User: The target is a PIN toxin from Treponema, possibly just one domain: MVLLIDTNVIIDVAIKRTPFYEDSKKIFDYCSSKRVNGIIAAHSITNLWYIMRKQYTTEQRRKFVSALFDYFEISSLNKDKLLAAIQRDNFSDFEDCLQDECAAAVHADFIITRDKNDFKNSKIKALLPGEALKILF

The starting binder is this nanobody: EVQLVESGGGLVQPGGSLRLSCAASGRTSGIYTAGWFRQAPGQEREFVALIILSDGFTDYSDSAKGRFTISRDNAKNTVYLQMNSLKPEDTGVYFCAAADVDEGVRRYWGQGTQVTVSS

Backbone model:
Amino acid sequence: MVLLIDTNVIIDVAIKRTPFYEDSKKIFDYCSSKRVNGIIAAHSITNLWYIMRKQYTTEQRRKFVSALFDYFEISSLNKDKLLAAIQRDNFSDFEDCLQDECAAAVHADFIITRDKNDFKNSKIKALLPGEALKILF
Amino acid sequence: EVQLVESGGGLVQPGGSLRLSCAASGRTSGIYTAGWFRQAPGQEREFVALIILSDGFTDYSDSAKGRFTISRDNAKNTVYLQMNSLKPEDTGVYFCAAADVDEGVRRYWGQGTQVTVSS
Repeated sequence: MVLLIDTNVIIDVAIKRTPFYEDSKKIFDYCSSKRVNGIIAAHSITNLWYIMRKQYTTEQRRKFVSALFDYFEISSLNKDKLLAAIQRDNFSDFEDCLQDECAAAVHADFIITRDKNDFKNSKIKALLPGEALKILF
Repeated sequence: EVQLVESGGGLVQPGGSLRLSCAASGRTSGIYTAGWFRQAPGQEREFVALIILSDGFTDYSDSAKGRFTISRDNAKNTVYLQMNSLKPEDTGVYFCAAADVDEGVRRYWGQGTQVTVSS
């Protein structure tokens, strides 16, 4: 099973954001143990780095992001993905549309997000972290 | 709505084999995961095996690894559990389970089939 993990799910784990942390952490653990193939879009890493600056030193952020590279595959950005995302007008957020293009490119089974409405027009079906846990048994 | 019906349970001697079947009927097109759980008397229901129907990926509990094999026949909407080298601790009610993803995520359960391993 291949999952693209939305930026906000990774942020919720990184900063331990209640009430989302518990289910998001379980999904993170499934990916880190290689029971599930977890994918992160490359632009999510830059967003994570920026957000973590408020609570964490550069060295703490380096350690966390390096661990992500060990446990997750990164879906790269290229001109084709960017052009496809720019030309779609059925998303409210360009960065979410770009995550959908990354998910499609790696043939993800689902996008894992805490707000399915942001992905209502996605090519790849979106699930909440709790819904993904139900299908993992 | 999906209905799951298990069959193939029974009484068997230690070291013996059984093959369980789980036939799905109704609206089955959204089923993503199918699998087996078991419950011994006074115990909670425990995971045994799963199969992802789209690609055939399988996973097993530690107690099932090497002895049990989950498989599928998509044409018959049926999932199987081949149980070999059965032990008395495998005794319990075996439940088929399925997870549907069409409109939200929903689990379905069968009624269960009894497996008894004793001399």

Where does it sit?

Model: Mainly against the target's C-terminal end. With each chain numbered sequentially, not by an antibody scheme, binder T33, F37, F47, L50, A97, A99 and R107 surround target F137. Binder Y32 rests on target M1, F110 and I135, binder D59 forms a salt bridge with target R35, and CDR3 lies along target K125, L127, E131 and K134. Every structure and effect on binding here comes from computation, not experiment.

User: Would I31V with G104D help or hurt the interaction?

Model: Help, by prediction, so this design becomes the current lead. In CDR3, G104 only grazes the target, whereas D104 forms a salt bridge with target K116, though near the like-charged E131. CDR1 position 31 makes no lasting contact either way, so D104 is the likelier contributor, but neither substitution is tested alone.

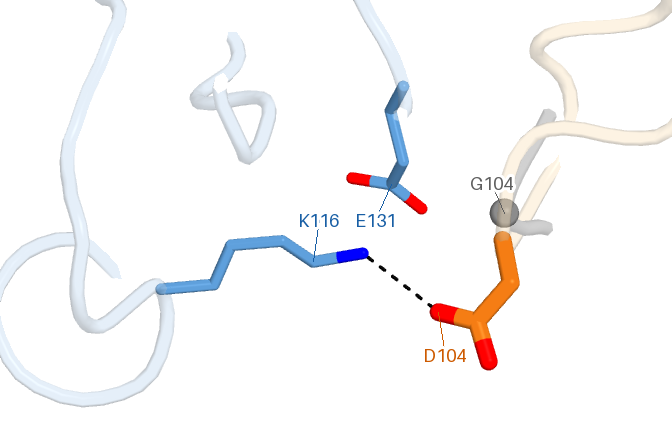
G104D beside target K116 and E131, with the old side chain gray, the new one orange and target residues blue. These views use one predicted model apiece and draw its polar contacts as dashes; the description keeps to bonds found in a majority of the models.

User: Verdict on Y32A with A34V?

Model: Strongly detrimental in the prediction, with no reliable binding pose. In CDR1, alanine removes the ring covering target M1, F110 and I135, while valine enlarges a residue that just brushes target F137. Either could be responsible.

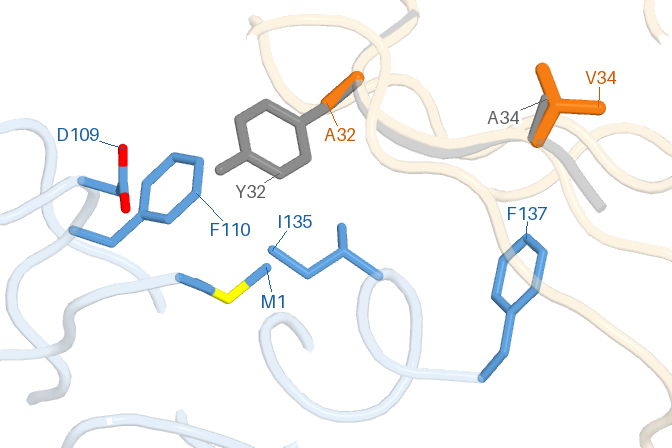
Y32A and A34V overlaid on the earlier pose, with target M1, D109, F110, I135 and F137.

User: Is binding better after A34V alone, or not?

Model: Not. It is predicted to be far worse, again without a dependable pose, so this substitution is damaging by itself. A34's slight contact with target F137 explains little; perhaps a branched side chain disturbs the nanobody's own packing.

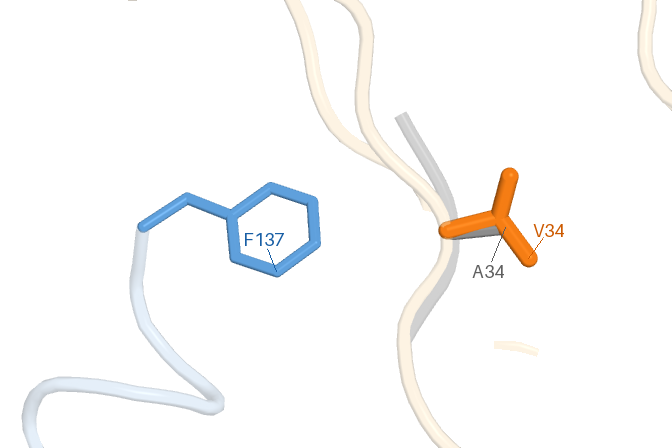
A34V overlaid on the earlier pose, with target F137.

User: How would you tag A99V with V105L: better, worse or tie?

Model: Worse, by a large computed margin. In CDR3, residue 99 shifts from target I135 to F137. L105 reaches target L127 and I135 but loses valine's contact with K134 and its backbone hydrogen bond to E131. Binder D104's salt bridge also disappears, suggesting that the extra bulk displaces the loop.

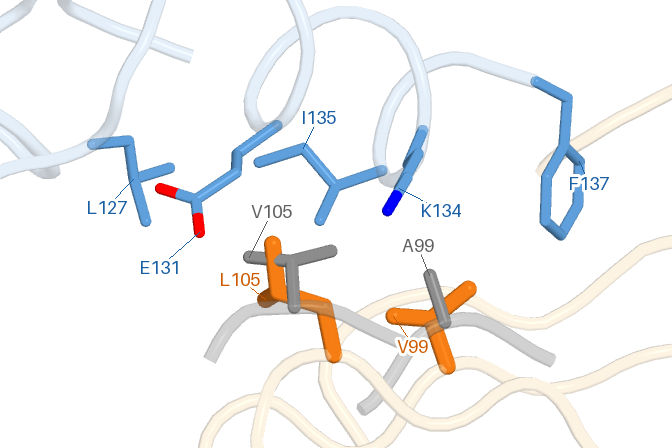
A99V and V105L with target L127, E131, K134, I135 and F137.

User: Give me a call on L50W with R107Y: keep, cut or indifferent?

Model: Cut; predicted binding worsens sharply, and no trustworthy pose emerges. In the current lead, CDR2's L50 and CDR3's R107 both touch target F137, and R107 hydrogen-bonds to the backbone of target K134. Two large rings may crowd this area.

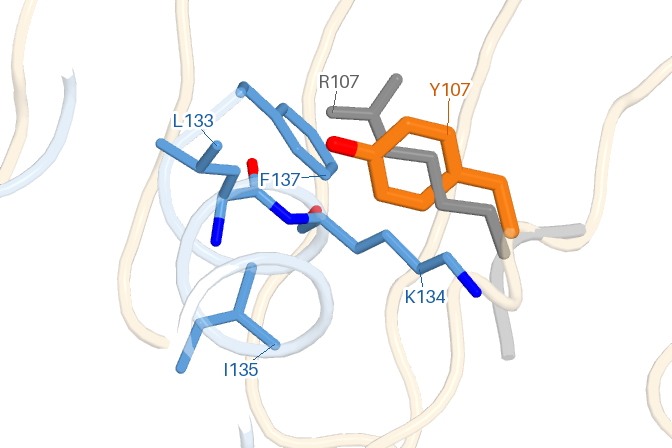
R107Y overlaid on the earlier pose, with target L133, K134, I135 and F137.

User: Would I52F help or hurt?

Model: It is predicted to hurt badly. I52 in CDR2 lies against target M1, and with phenylalanine the binder cannot be placed reliably. Both side chains are hydrophobic, so size or shape is the probable problem.

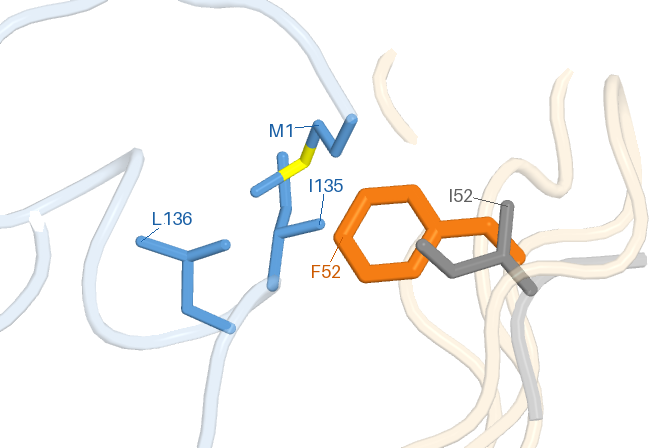
I52F with target M1, I135 and L136.

User: Verdict on D102S with V105P?

Model: Highly detrimental, as modelled, leaving the pose uncertain. D102 only skims target K125, but V105 contacts target E131 and K134 and makes a backbone hydrogen bond to E131. Proline lacks an amide hydrogen and restricts the backbone, making it a plausible but unproven cause.

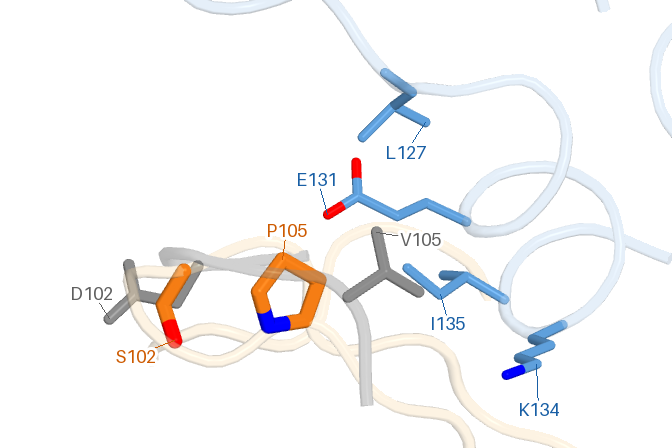
D102S and V105P with target L127, E131, K134 and I135.

User: Is binding better after A99T with D104N?

Model: No, it is predicted to be worse. T99 keeps alanine's contact with target I135 and adds a hydrogen bond to the backbone of target K134. However, neutral N104 loses the salt bridge to target K116, and binder E103 loses its backbone bond to target K125. Those losses may outweigh the gain.

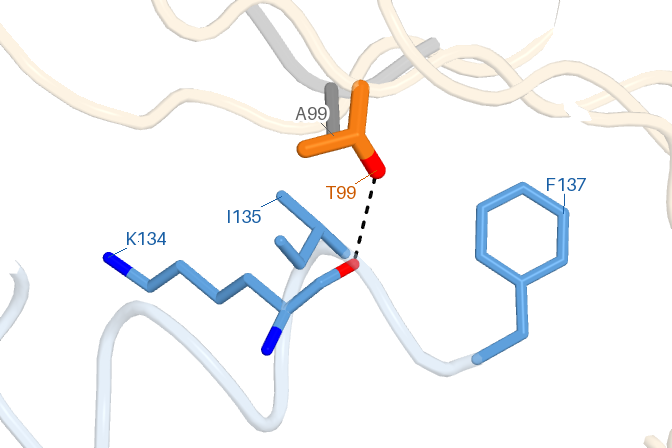
A99T with target K134, I135 and F137.

User: Tag G30S with S54K: better, worse or tie?

Model: Better in the prediction, and both join the current lead. CDR2's S54 has no stable partner, whereas the longer, positive K54 forms a salt bridge with target D109. Position 30 has no lasting contact before or after. The new charge pair probably helps, although other contacts shift too: binder F47 meets target R35, binder D102 takes over backbone bonding to target K125, and D104's bridge drops out.

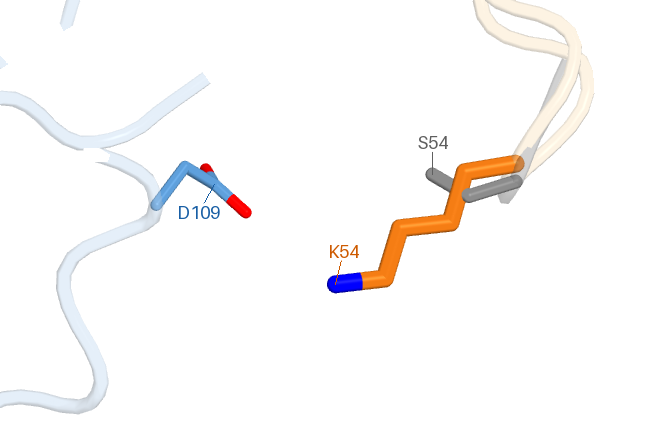
S54K with target D109.

User: Keep, cut or indifferent on A99F with D102S?

Model: Cut; computed binding falls steeply, with no credible pose. A99 sits against target I135, where a phenyl ring may not fit. D102 bonds to target K125 through backbone, which serine could in principle preserve, but both designs containing D102S fare poorly, so it may share the blame.

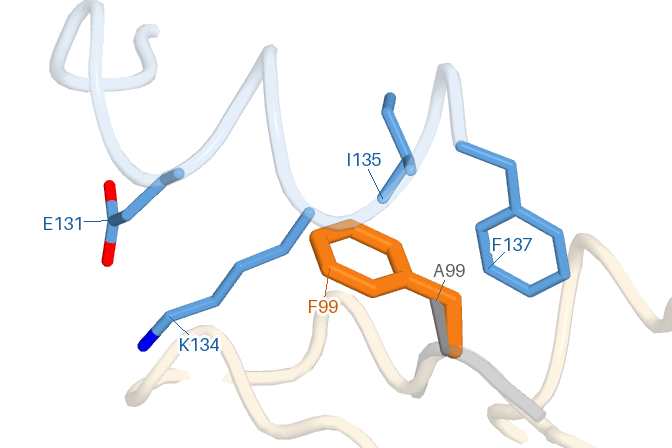
A99F overlaid on the earlier pose, with target E131, K134, I135 and F137.

User: Would V101I with V105A help or hurt?

Model: Hurt, and heavily, according to the prediction. In CDR3, I101 retains target F110 and K125 and adds I135. A105 still touches target E131 and K134 but loses the backbone hydrogen bond to E131. These modest changes do not fully explain so large a drop.

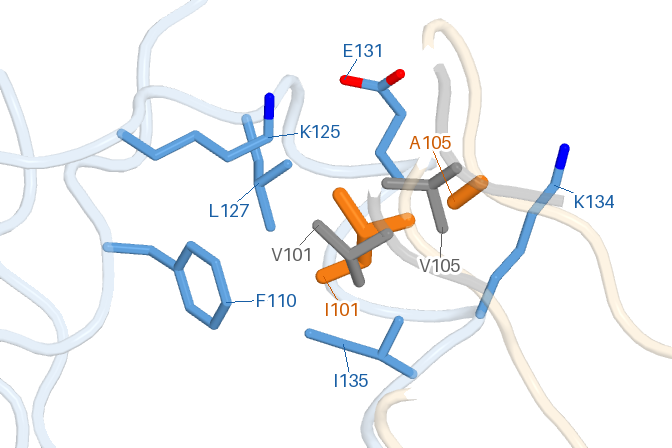
V101I and V105A with target F110, K125, L127, E131, K134 and I135.

User: Verdict on A99M with E103S?

Model: Very detrimental to predicted binding. M99 extends beyond target I135 to K134 and F137, while residue 103's backbone bond moves from target K116 to K125. Binder V101 stops packing against target K125, and V105 loses its backbone bond to target K134. Methionine may gain contacts at its neighbors' expense, though E103S could also contribute.

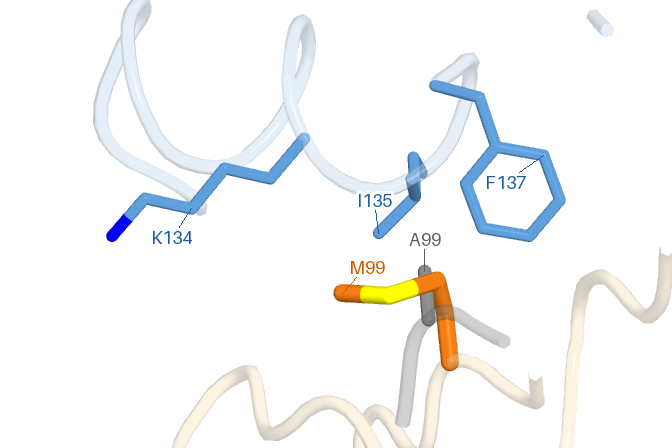
A99M with target K134, I135 and F137.

User: Is binding better after G35K with L50F, or not?

Model: Not; it is expected to be much worse. CDR1's G35 hardly reaches target F137, whereas K35 presses against it and hydrogen-bonds to the backbone of target L136. F50 keeps target F137 and adds L136. But binder T33 and F37 lose their hold on target F137, suggesting that the larger residues crowd its pocket.

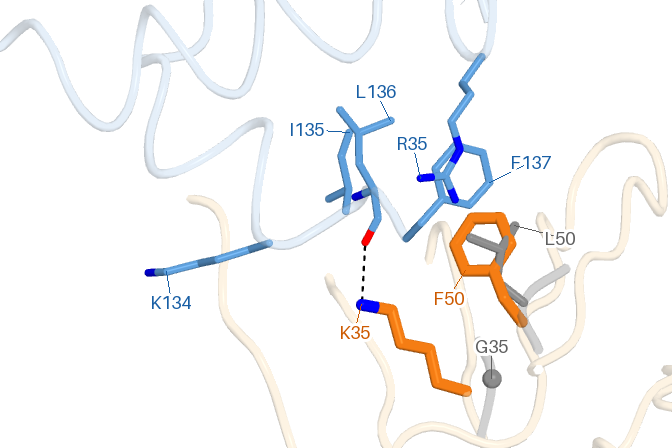
G35K and L50F with target R35, K134, I135, L136 and F137.

User: Better, worse or tie for T33S?

Model: Better, as computed, making this the current lead. Serine keeps the hydrogen bond to the backbone of target I135 and rests on that residue instead of F137. Binder L50, F57 and V101 gain contacts with target L136, R35 and I135, respectively. Removing a methyl group while retaining the hydroxyl may let the surfaces settle closer.

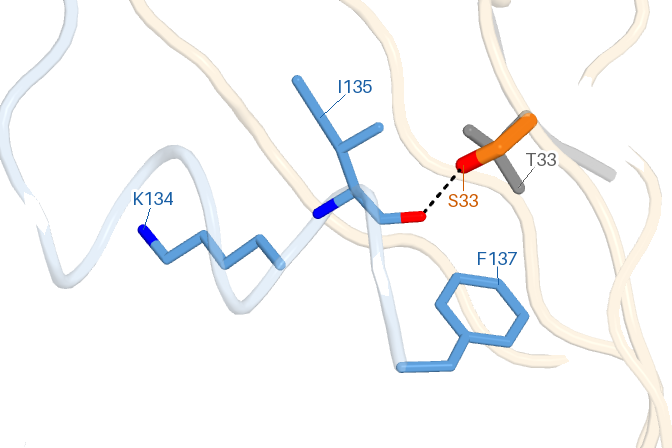
T33S with target K134, I135 and F137.

User: Your call on Y32W with R107E?

Model: Keep; predicted binding improves, and both enter the current lead. W32 still covers target M1 and F110, exchanging I135 for D109. E107 gives up arginine's hydrogen bonds to the target backbone at L133 and K134 but stays against K134. A broader ring may cover its patch better, and a negative charge may suit the nearby lysine, although no salt bridge appears there. The two effects cannot be separated.

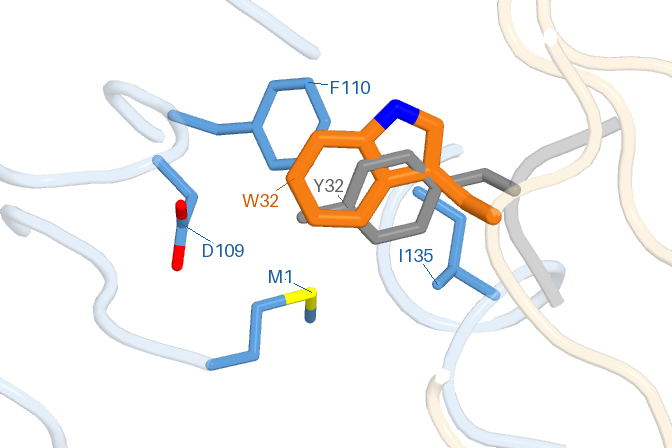
Y32W with target M1, D109, F110 and I135.

User: Would S33D with L50F help or hurt?

Model: Hurt severely, by prediction, with no convincing pose. S33 bonds to the backbone of target I135, and L50 fits against target R35, L136 and F137. Aspartate may bury a charge while removing a hydrogen-bond donor, and phenylalanine may again be too bulky.

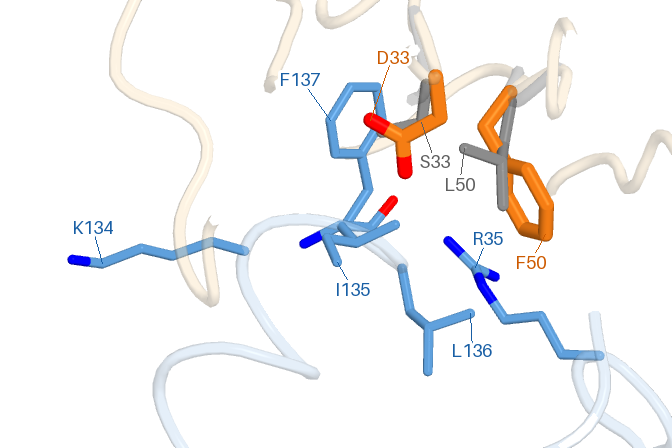
S33D and L50F overlaid on the earlier pose, with target R35, K134, I135, L136 and F137.

User: Which design comes out best overall?

Model: The one carrying G30S, I31V, Y32W, T33S, S54K, G104D and R107E. It is predicted to bind far better than the start, and its interface is modelled with confidence.

Its sequence is: EVQLVESGGGLVQPGGSLRLSCAASGRTSSVWSAGWFRQAPGQEREFVALIILKDGFTDYSDSAKGRFTISRDNAKNTVYLQMNSLKPEDTGVYFCAAADVDEDVREYWGQGTQVTVSS

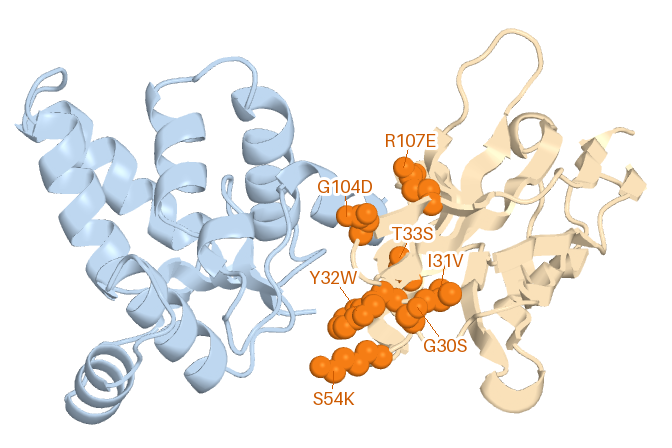
The final complex, with the target pale blue, the binder pale orange and side chains that differ from the start as orange spheres.

User: What does this target want from a binder?

Model: The predictions favor a snug hydrophobic pocket for target F137, built from binder F37, F47, L50 and A97. Beside target I135, they favor small residues: alanine at 99 and a hydrogen-bonding serine at 33. A large aromatic at 32 covers target M1 and F110, while valines at 101 and 105 suit the surface running from target F110 and K125 to E131 and K134.

Around that core, they favor complementary charges, with binder K54 facing target D109 and binder D59 facing target R35. The case for acidic residues at 104 and 107 is less certain, since each arrives with another substitution and neither forms a salt bridge in the final model.

Mostly, they argue against extra bulk in close-fitting positions. A34V and I52F each do harm alone. Designs that enlarge 35, 50 or 99, replace V105 or put aspartate at 33 also fare worse, although that evidence comes only from paired substitutions.